How does a small protein hold on to a surface where greasy aromatic side chains lie among charged ones, beside a strand whose backbone offers hydrogen bonds? This site on tRNA-splicing endonuclease poses that problem: a partner must cover nonpolar groups while compensating polar ones for the water they lose.

The target sequence is: MLGYLVGNKVVIRDEKEASKLYNKGKYGTLEENKLTLSLVEALYLVERKKLKVFKGEEELDYDTLLKLAAELEPRFWVRFCVYRDIRKRGYITKTALKYGADFRVYDRGDVPGKDHAKWVLFAVNENDIFDWKRFAAMNRVAHSVRKSLLIGVVDDEGDVTYYEVRWKRP

The starting design, an 80-residue minibinder, is: SKRARRILKKLKPILNALKQYVEDGGDDEFDPDNFEITFIDYDHDEDEVKEVKEAVEEAQKELKENGLKIEFSYKVEEEK

The predicted pose of the binder on its target:
Amino acid sequence: MLGYLVGNKVVIRDEKEASKLYNKGKYGTLEENKLTLSLVEALYLVERKKLKVFKGEEELDYDTLLKLAAELEPRFWVRFCVYRDIRKRGYITKTALKYGADFRVYDRGDVPGKDHAKWVLFAVNENDIFDWKRFAAMNRVAHSVRKSLLIGVVDDEGDVTYYEVRWKRP
Amino acid sequence: SKRARRILKKLKPILNALKQYVEDGGDDEFDPDNFEITFIDYDHDEDEVKEVKEAVEEAQKELKENGLKIEFSYKVEEEK
């Protein structure tokens, strides 16, 4: 399956490949039979050997795409560690940057378009400076879209630990 | 165990944020006493469950000693 790097996205131009990839795992955004992947989605699929990514005629391997993505997006490695981990655990996971979160996450078995995402997910490095204002802002994002907050904390080995935060509001 | 200590270390950013709230005098938009925090264990080992649960209880005790009544819980999630 072939994808092309355009700006900070990867585009699947073949209509059959785009439809198959979207329907199987709900990757990316499908518009007018063209599938557009985020860089975390693209790198995940390259790592799993389901996608080849090209810049012009040059194929980008995992390490080259990772390096490029890290130059294009802030906190890319931390976000990718969390994305890879939550996907491997069977959760459909979409970007949520327009909501001010790293991802939105569907419960296992739930499907975008039929079901609502249950969590907003933030990726955090265990060594990050993390204050009350940031914690409160994360909870405010989750509250504004009526979802629970999920925090994925990444250690220096790339392993992720998850904490669900619920606000018990009267 | 090493796993329990790693879990506690990765909880540290959240604990630090909550302690800062108390030190700053708290207030207004979100009261941390209204939060529940659940560690979701996807990789549980039957021999370690008790140790991990004890680590979560220790984190809750630390927050209580800092004047926070946050409910911490531990949930084992089935592997997919």

All structures and binding outcomes here come from computer prediction, not from measurement. The binder lays its first helix across target F130, W132, F135 and Y163, and pairs its first strand with the target backbone from Y162 to K168. Residues named with numbers up to 80 are the binder's; higher numbers are the target's. Each mutant is compared with the parent sequence, the best design so far.

## Positions 10 and 37

What happens with K10D in the first helix and I37K in the first strand? Predicted binding is far weaker. The parent's K10 forms a salt bridge with target D155, while I37 rests against Y163 and V165. The mutant cannot be placed reliably, so its contacts are unknown. An acid facing D155 and a charge among nonpolar groups are both plausible liabilities.

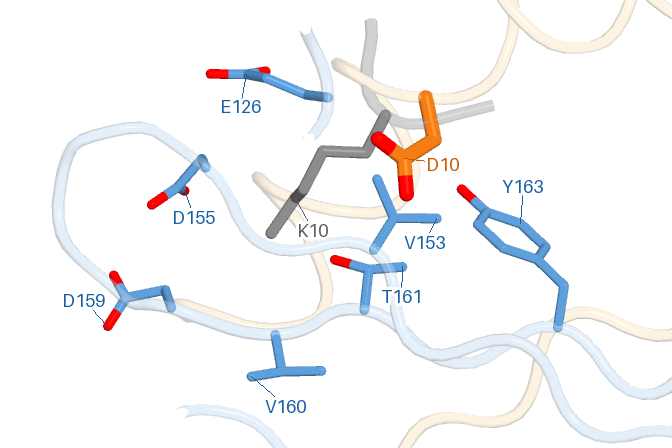
K10D, overlaid on the earlier pose, with the old side chain gray, the new one orange, and target residues including D155 and T161 blue. In every panel, a dashed line is a polar contact in that particular model; the description keeps to bonds found in a majority of the models.

## Positions 24 and 42

How about D24Q in the first helix, with Y42F in the loop after the first strand? This mutant comes out ahead in the prediction, and both replacements enter the parent sequence. F42 gives up tyrosine's hydrogen bond to target Y91 but still lies against R89, Y91 and Y162, suggesting that the ring matters more than the hydroxyl. Q24 grazes W132, where D24 has no lasting contact. Either replacement could be responsible.

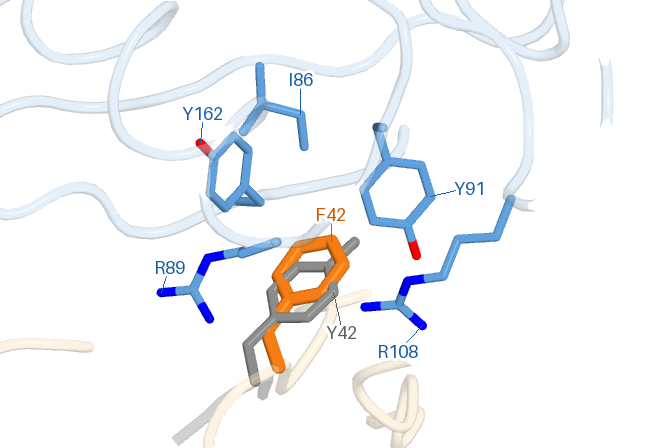
Y42F beside target R89, Y91 and Y162.

## Positions 9 and 42

What do two glutamines, K9Q in the helix and F42Q, do? Predicted affinity decreases. Position 9 loses its salt bridge to target E126. Q42 hydrogen-bonds to R89 but leaves Y91 and Y162, so the new polar bond may be poor payment for the lost ring packing and charge pair.

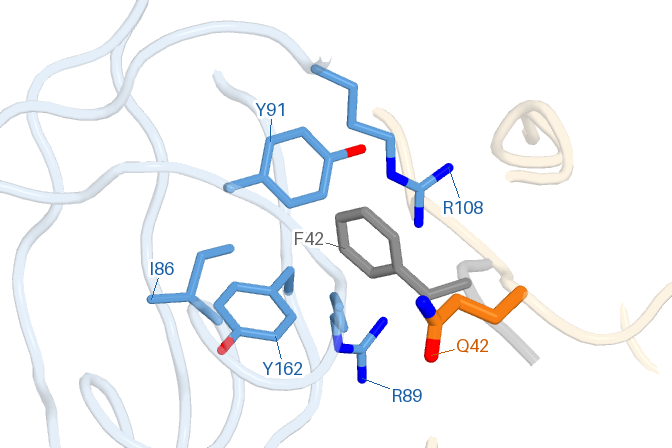
F42Q near target R89, Y91 and Y162.

## Positions 27 and 39

And D27I in the loop after the helix, together with F39K in the strand? Predicted binding is weaker. I27 drops the aspartate's hydrogen bond and packing with target W132. K39 still reaches T161 and Y163, but burying a charge where a ring sits probably carries a cost.

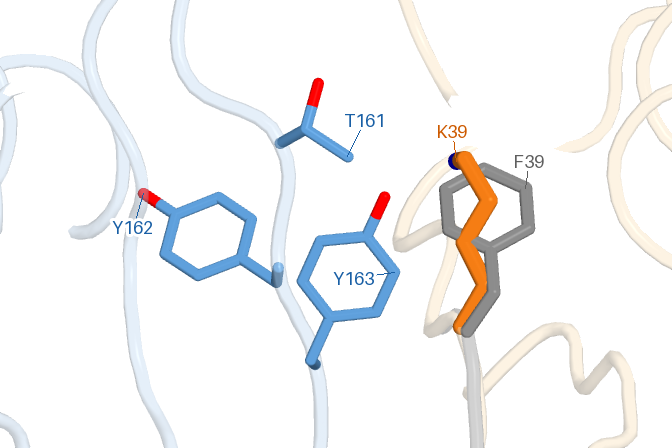
F39K with target T161, Y162 and Y163.

## Positions 10 and 29

Where does K10R lead when joined by the loop replacement E29A? The mutant falls behind in the prediction. Arginine preserves the salt bridge to target D155 but lacks lysine's hydrogen bond to the D159 backbone. Alanine removes the salt bridge to R140. Either polar loss might explain the result.

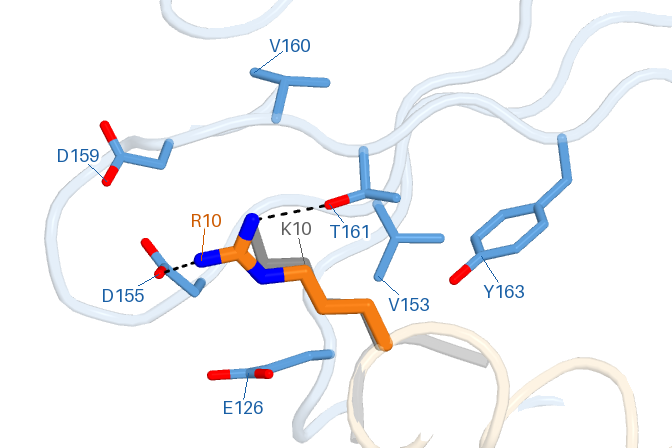
K10R among target D155, D159 and T161.

## Positions 42 and 80

What follows from F42M plus K80Y at the binder's tail? Predicted affinity decreases. M42 retains the ring's neighbours and adds target I86, while Y80 settles against R108, which lysine only brushes. These additions do not explain the decline, though flexible methionine may substitute poorly for a flat ring.

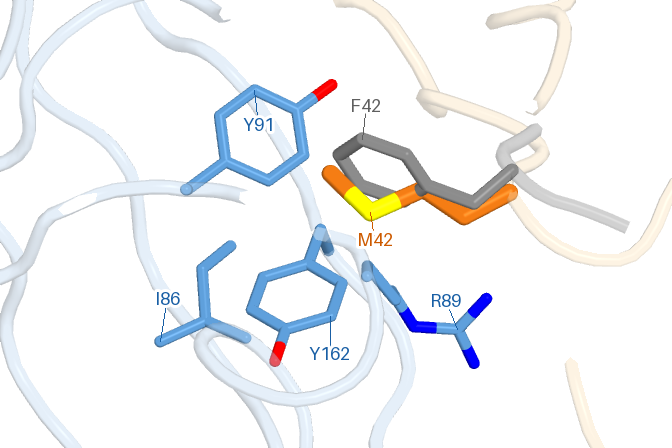
F42M with target I86, R89, Y91 and Y162.

## Positions 35 and 42

Suppose two rings become branched side chains, F35V in the strand and F42I in the loop: what then? Predicted binding is much weaker. F35 spans target W132, F135, N139, V165 and W167, whereas valine reaches only W167. I42 loses Y91. Both smaller residues appear to leave aromatic surface uncovered.

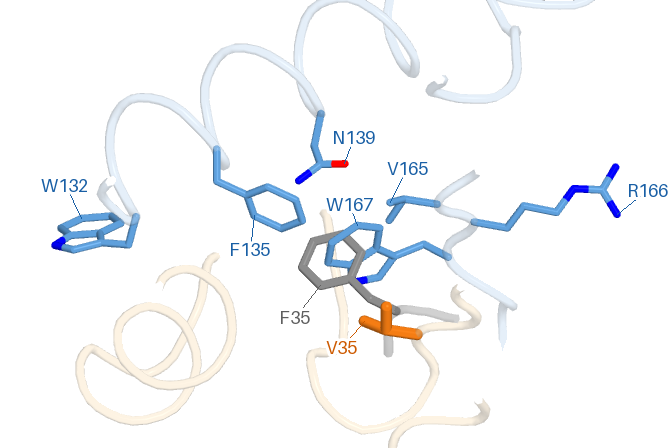
F35V facing target W132, F135 and W167.

## Positions 30 and 36

What is the effect of F30V in the loop and E36W in the strand? Predicted affinity is about unchanged, and the parent sequence stays. V30 keeps target W132, A136 and R140 but loses N139 and W167. W36 sacrifices salt bridges to R166 and K168 while retaining backbone pairing with R166. The surviving contacts may suffice, or opposing effects may cancel.

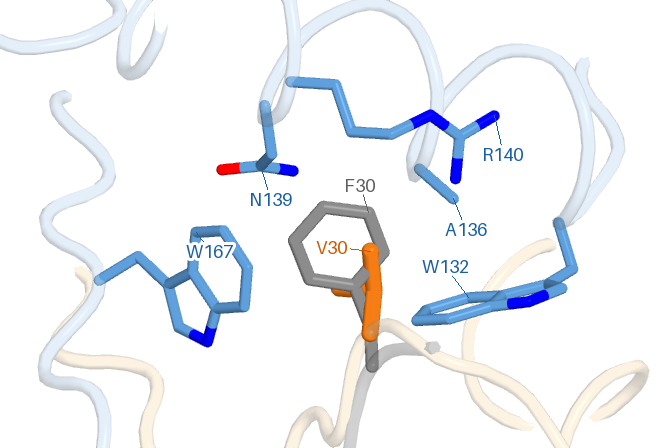
F30V near target W132, A136 and R140.

## Positions 7 and 14

How does the helix respond to I7F and I14F? The mutant comes out far behind in the prediction. F7 lies against target T161 and Y163, without I7's backbone hydrogen bond to Y163. F14 keeps F135 but exchanges I151 and Y163 for F130. Binder L11 and P13 also lose contacts, suggesting that the rings unseat the helix.

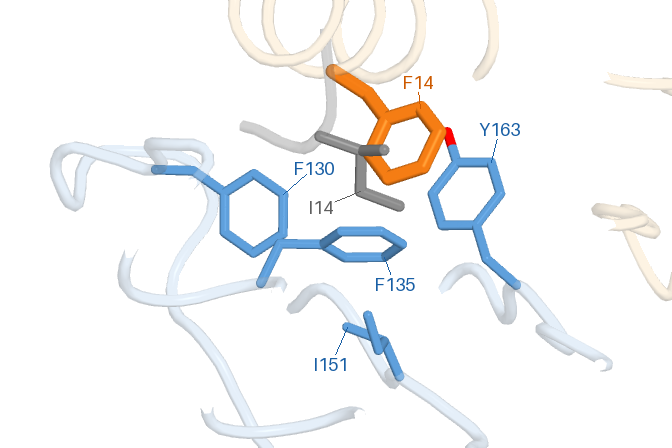
I14F among target F130, F135, I151 and Y163.

## Positions 17 and 38

What about two valines, A17V in the helix and T38V in the strand? Predicted binding weakens. V17 adds target W132 to alanine's neighbours, and V38 adds R166 while keeping backbone pairing with E164. However, binder I14 leaves I151, so extra bulk at 17 may prop the helix away.

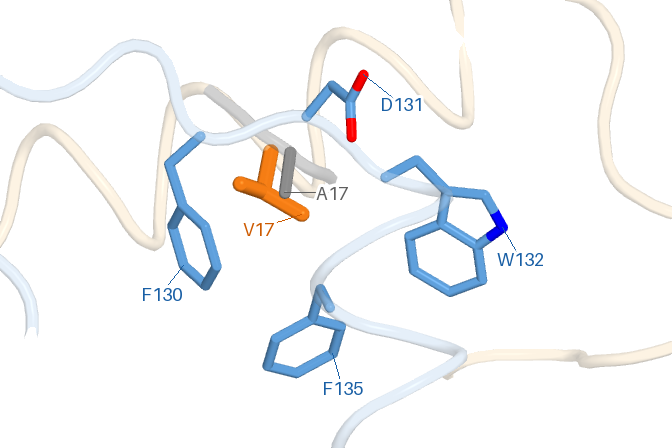
A17V against target F130, D131, W132 and F135.

## Positions 14 and 17

How do I14L and A17Y, a helical turn apart, fare together? Predicted affinity decreases sharply. L14 keeps target Y163 but loses F135 and I151, and Y17 trades D131 for W132. The salt bridge from binder R6 to D155 also disappears, consistent with a displaced helix.

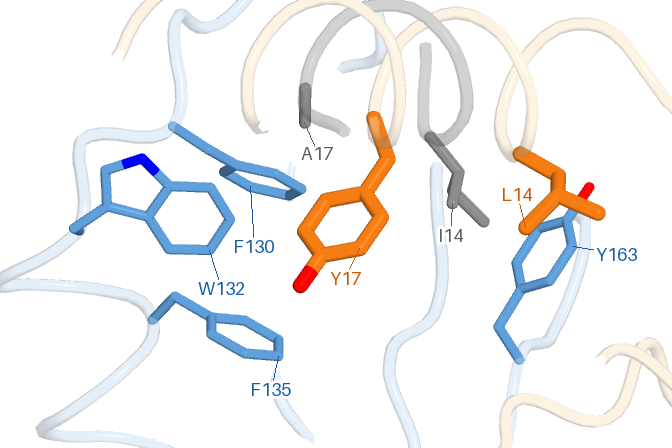
I14L and A17Y near target F130, W132, F135 and Y163, with the old binder overlaid on the new pose.

## Positions 48 and 79

What changes with E48F in the second helix and E79N in the tail? The prediction is roughly level, so neither is kept. F48 finds target T161, where glutamate has no regular partner. N79 hydrogen-bonds to R108 but forfeits a salt bridge to R89. Gains and losses may balance.

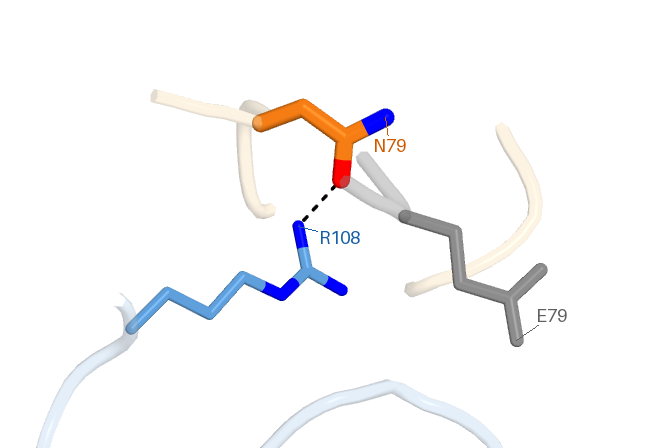
E79N beside target R108, with the old binder overlaid on the new pose.

## Positions 17 and 37

What if A17Y is paired instead with I37N in the strand? Predicted binding is far weaker. N37 hydrogen-bonds to target Y163, which isoleucine only skims. Y17 leaves alanine's neighbours F130 and D131 and reaches W132 and Y163. Every mutant enlarging position 17 falls behind, suggesting limited room, although none changes it alone.

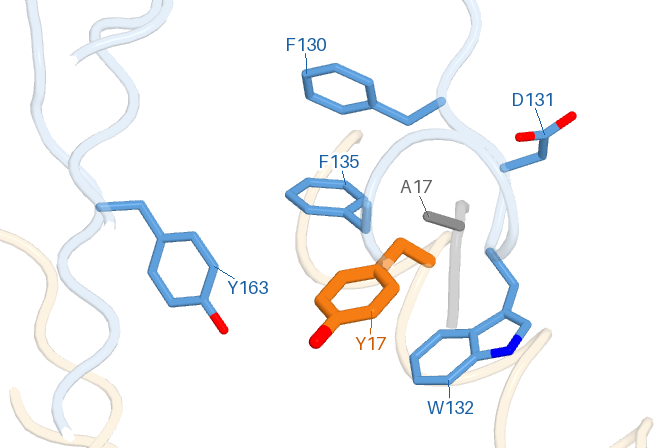
A17Y with target F130, W132, F135 and Y163.

## Positions 13 and 38

How does P13K in the helix combine with T38V? Predicted affinity decreases greatly. Proline nestles against target V124, E126 and F130; lysine retains only E126, while binder I14 and A17 lose nonpolar contacts. V38 again keeps its backbone pairing and touches R166. Compact proline may help seat the helix, though the two effects are not separated.

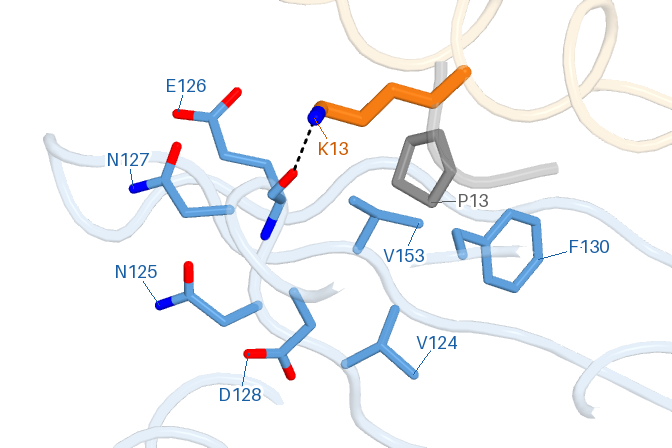
P13K near target V124, E126 and F130.

## Positions 35 and 38

What comes of F35H and T38W, both in the strand? This mutant lands behind in the prediction. H35 keeps target V165 and W167 but loses W132, F135 and N139. W38 preserves pairing with E164 and adds R166. As with valine, a smaller residue at 35 seems unable to bridge the target's helix and strand.

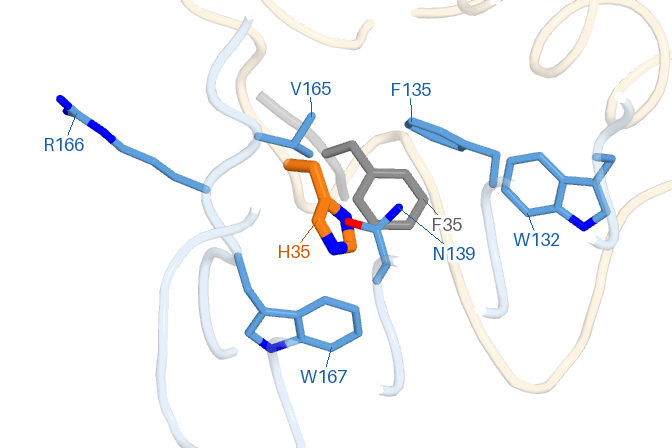
F35H among target W132, F135, V165 and W167.

## Positions 11 and 32

Which way do L11V in the helix and P32L in the loop move the design? Predicted binding is weaker. V11 still meets target Y163, and L32 gains a steady contact with W132. Yet binder I7 and K10 each lose a hydrogen bond and I14 leaves I151, hinting that the helix shifts.

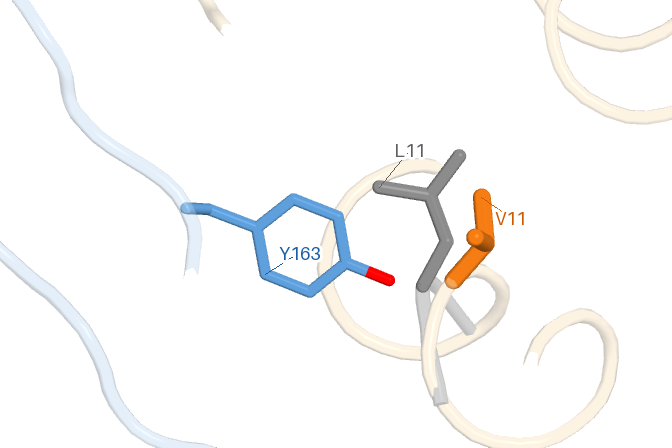
L11V beside target Y163.

## Positions 11 and 34

What do two tryptophans bring, L11W in the helix and N34W just before the strand? Predicted affinity increases, and both are kept. W11 lies against target Y163, as leucine does. W34 retains the backbone hydrogen bond to K168 and adds packing with W167 and P170. Covering this nonpolar patch is a plausible benefit, but W11 may contribute too.

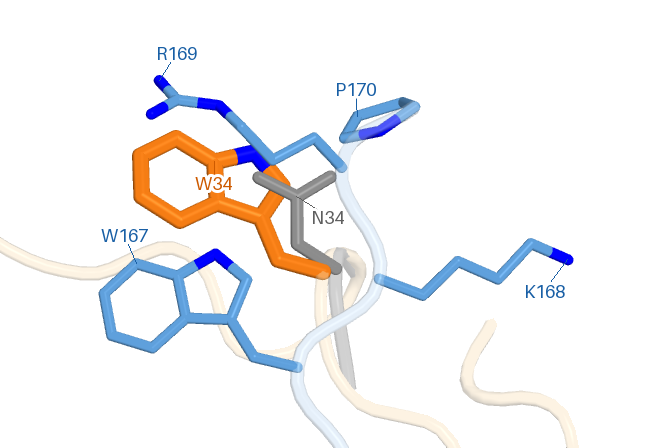
N34W with target W167, K168 and P170.

## The resulting design

The best design carries L11W, D24Q, N34W and Y42F, and its predicted binding is far stronger than the starting design's.

Its sequence is: SKRARRILKKWKPILNALKQYVEQGGDDEFDPDWFEITFIDFDHDEDEVKEVKEAVEEAQKELKENGLKIEFSYKVEEEK

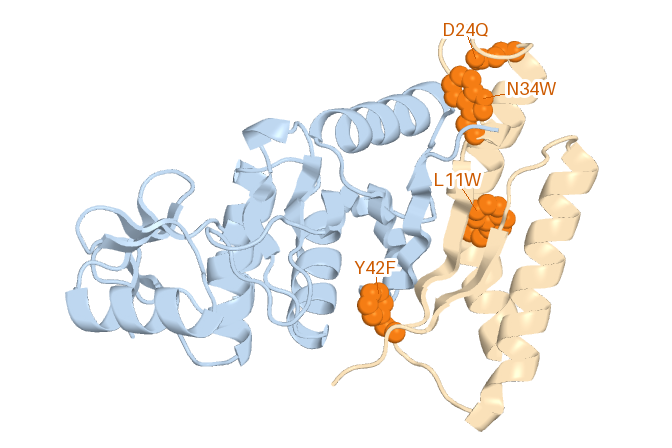
The final complex, with the target pale blue, the binder pale orange and side chains changed from the start as orange spheres.

So what does this target want? Because replacements come in pairs, the lessons for single positions are inferences. The predictions favor a closely seated helix, with compact P13 and A17 against target F130, and I14 fitted among F135, I151 and Y163. They favor lysine at 10 opposite D155, and leucine or tryptophan at 11.

Along the strand, they favor backbone pairing through binder positions 34, 36, 38 and 40, supported by aromatic side chains: W34 over target W167 and P170, F35 beside V165 and W167, F39 on Y163, and F42 among R89, Y91 and Y162. Charge pairs from binder K9 to E126 and E29 to R140 appear worth preserving.

They disfavor bulk at 17, reshaping I14, polar or charged residues at 37 and 39, and giving up the phenyl rings at 35 and 42. Added contacts look most useful where they extend the interface without disturbing the helix.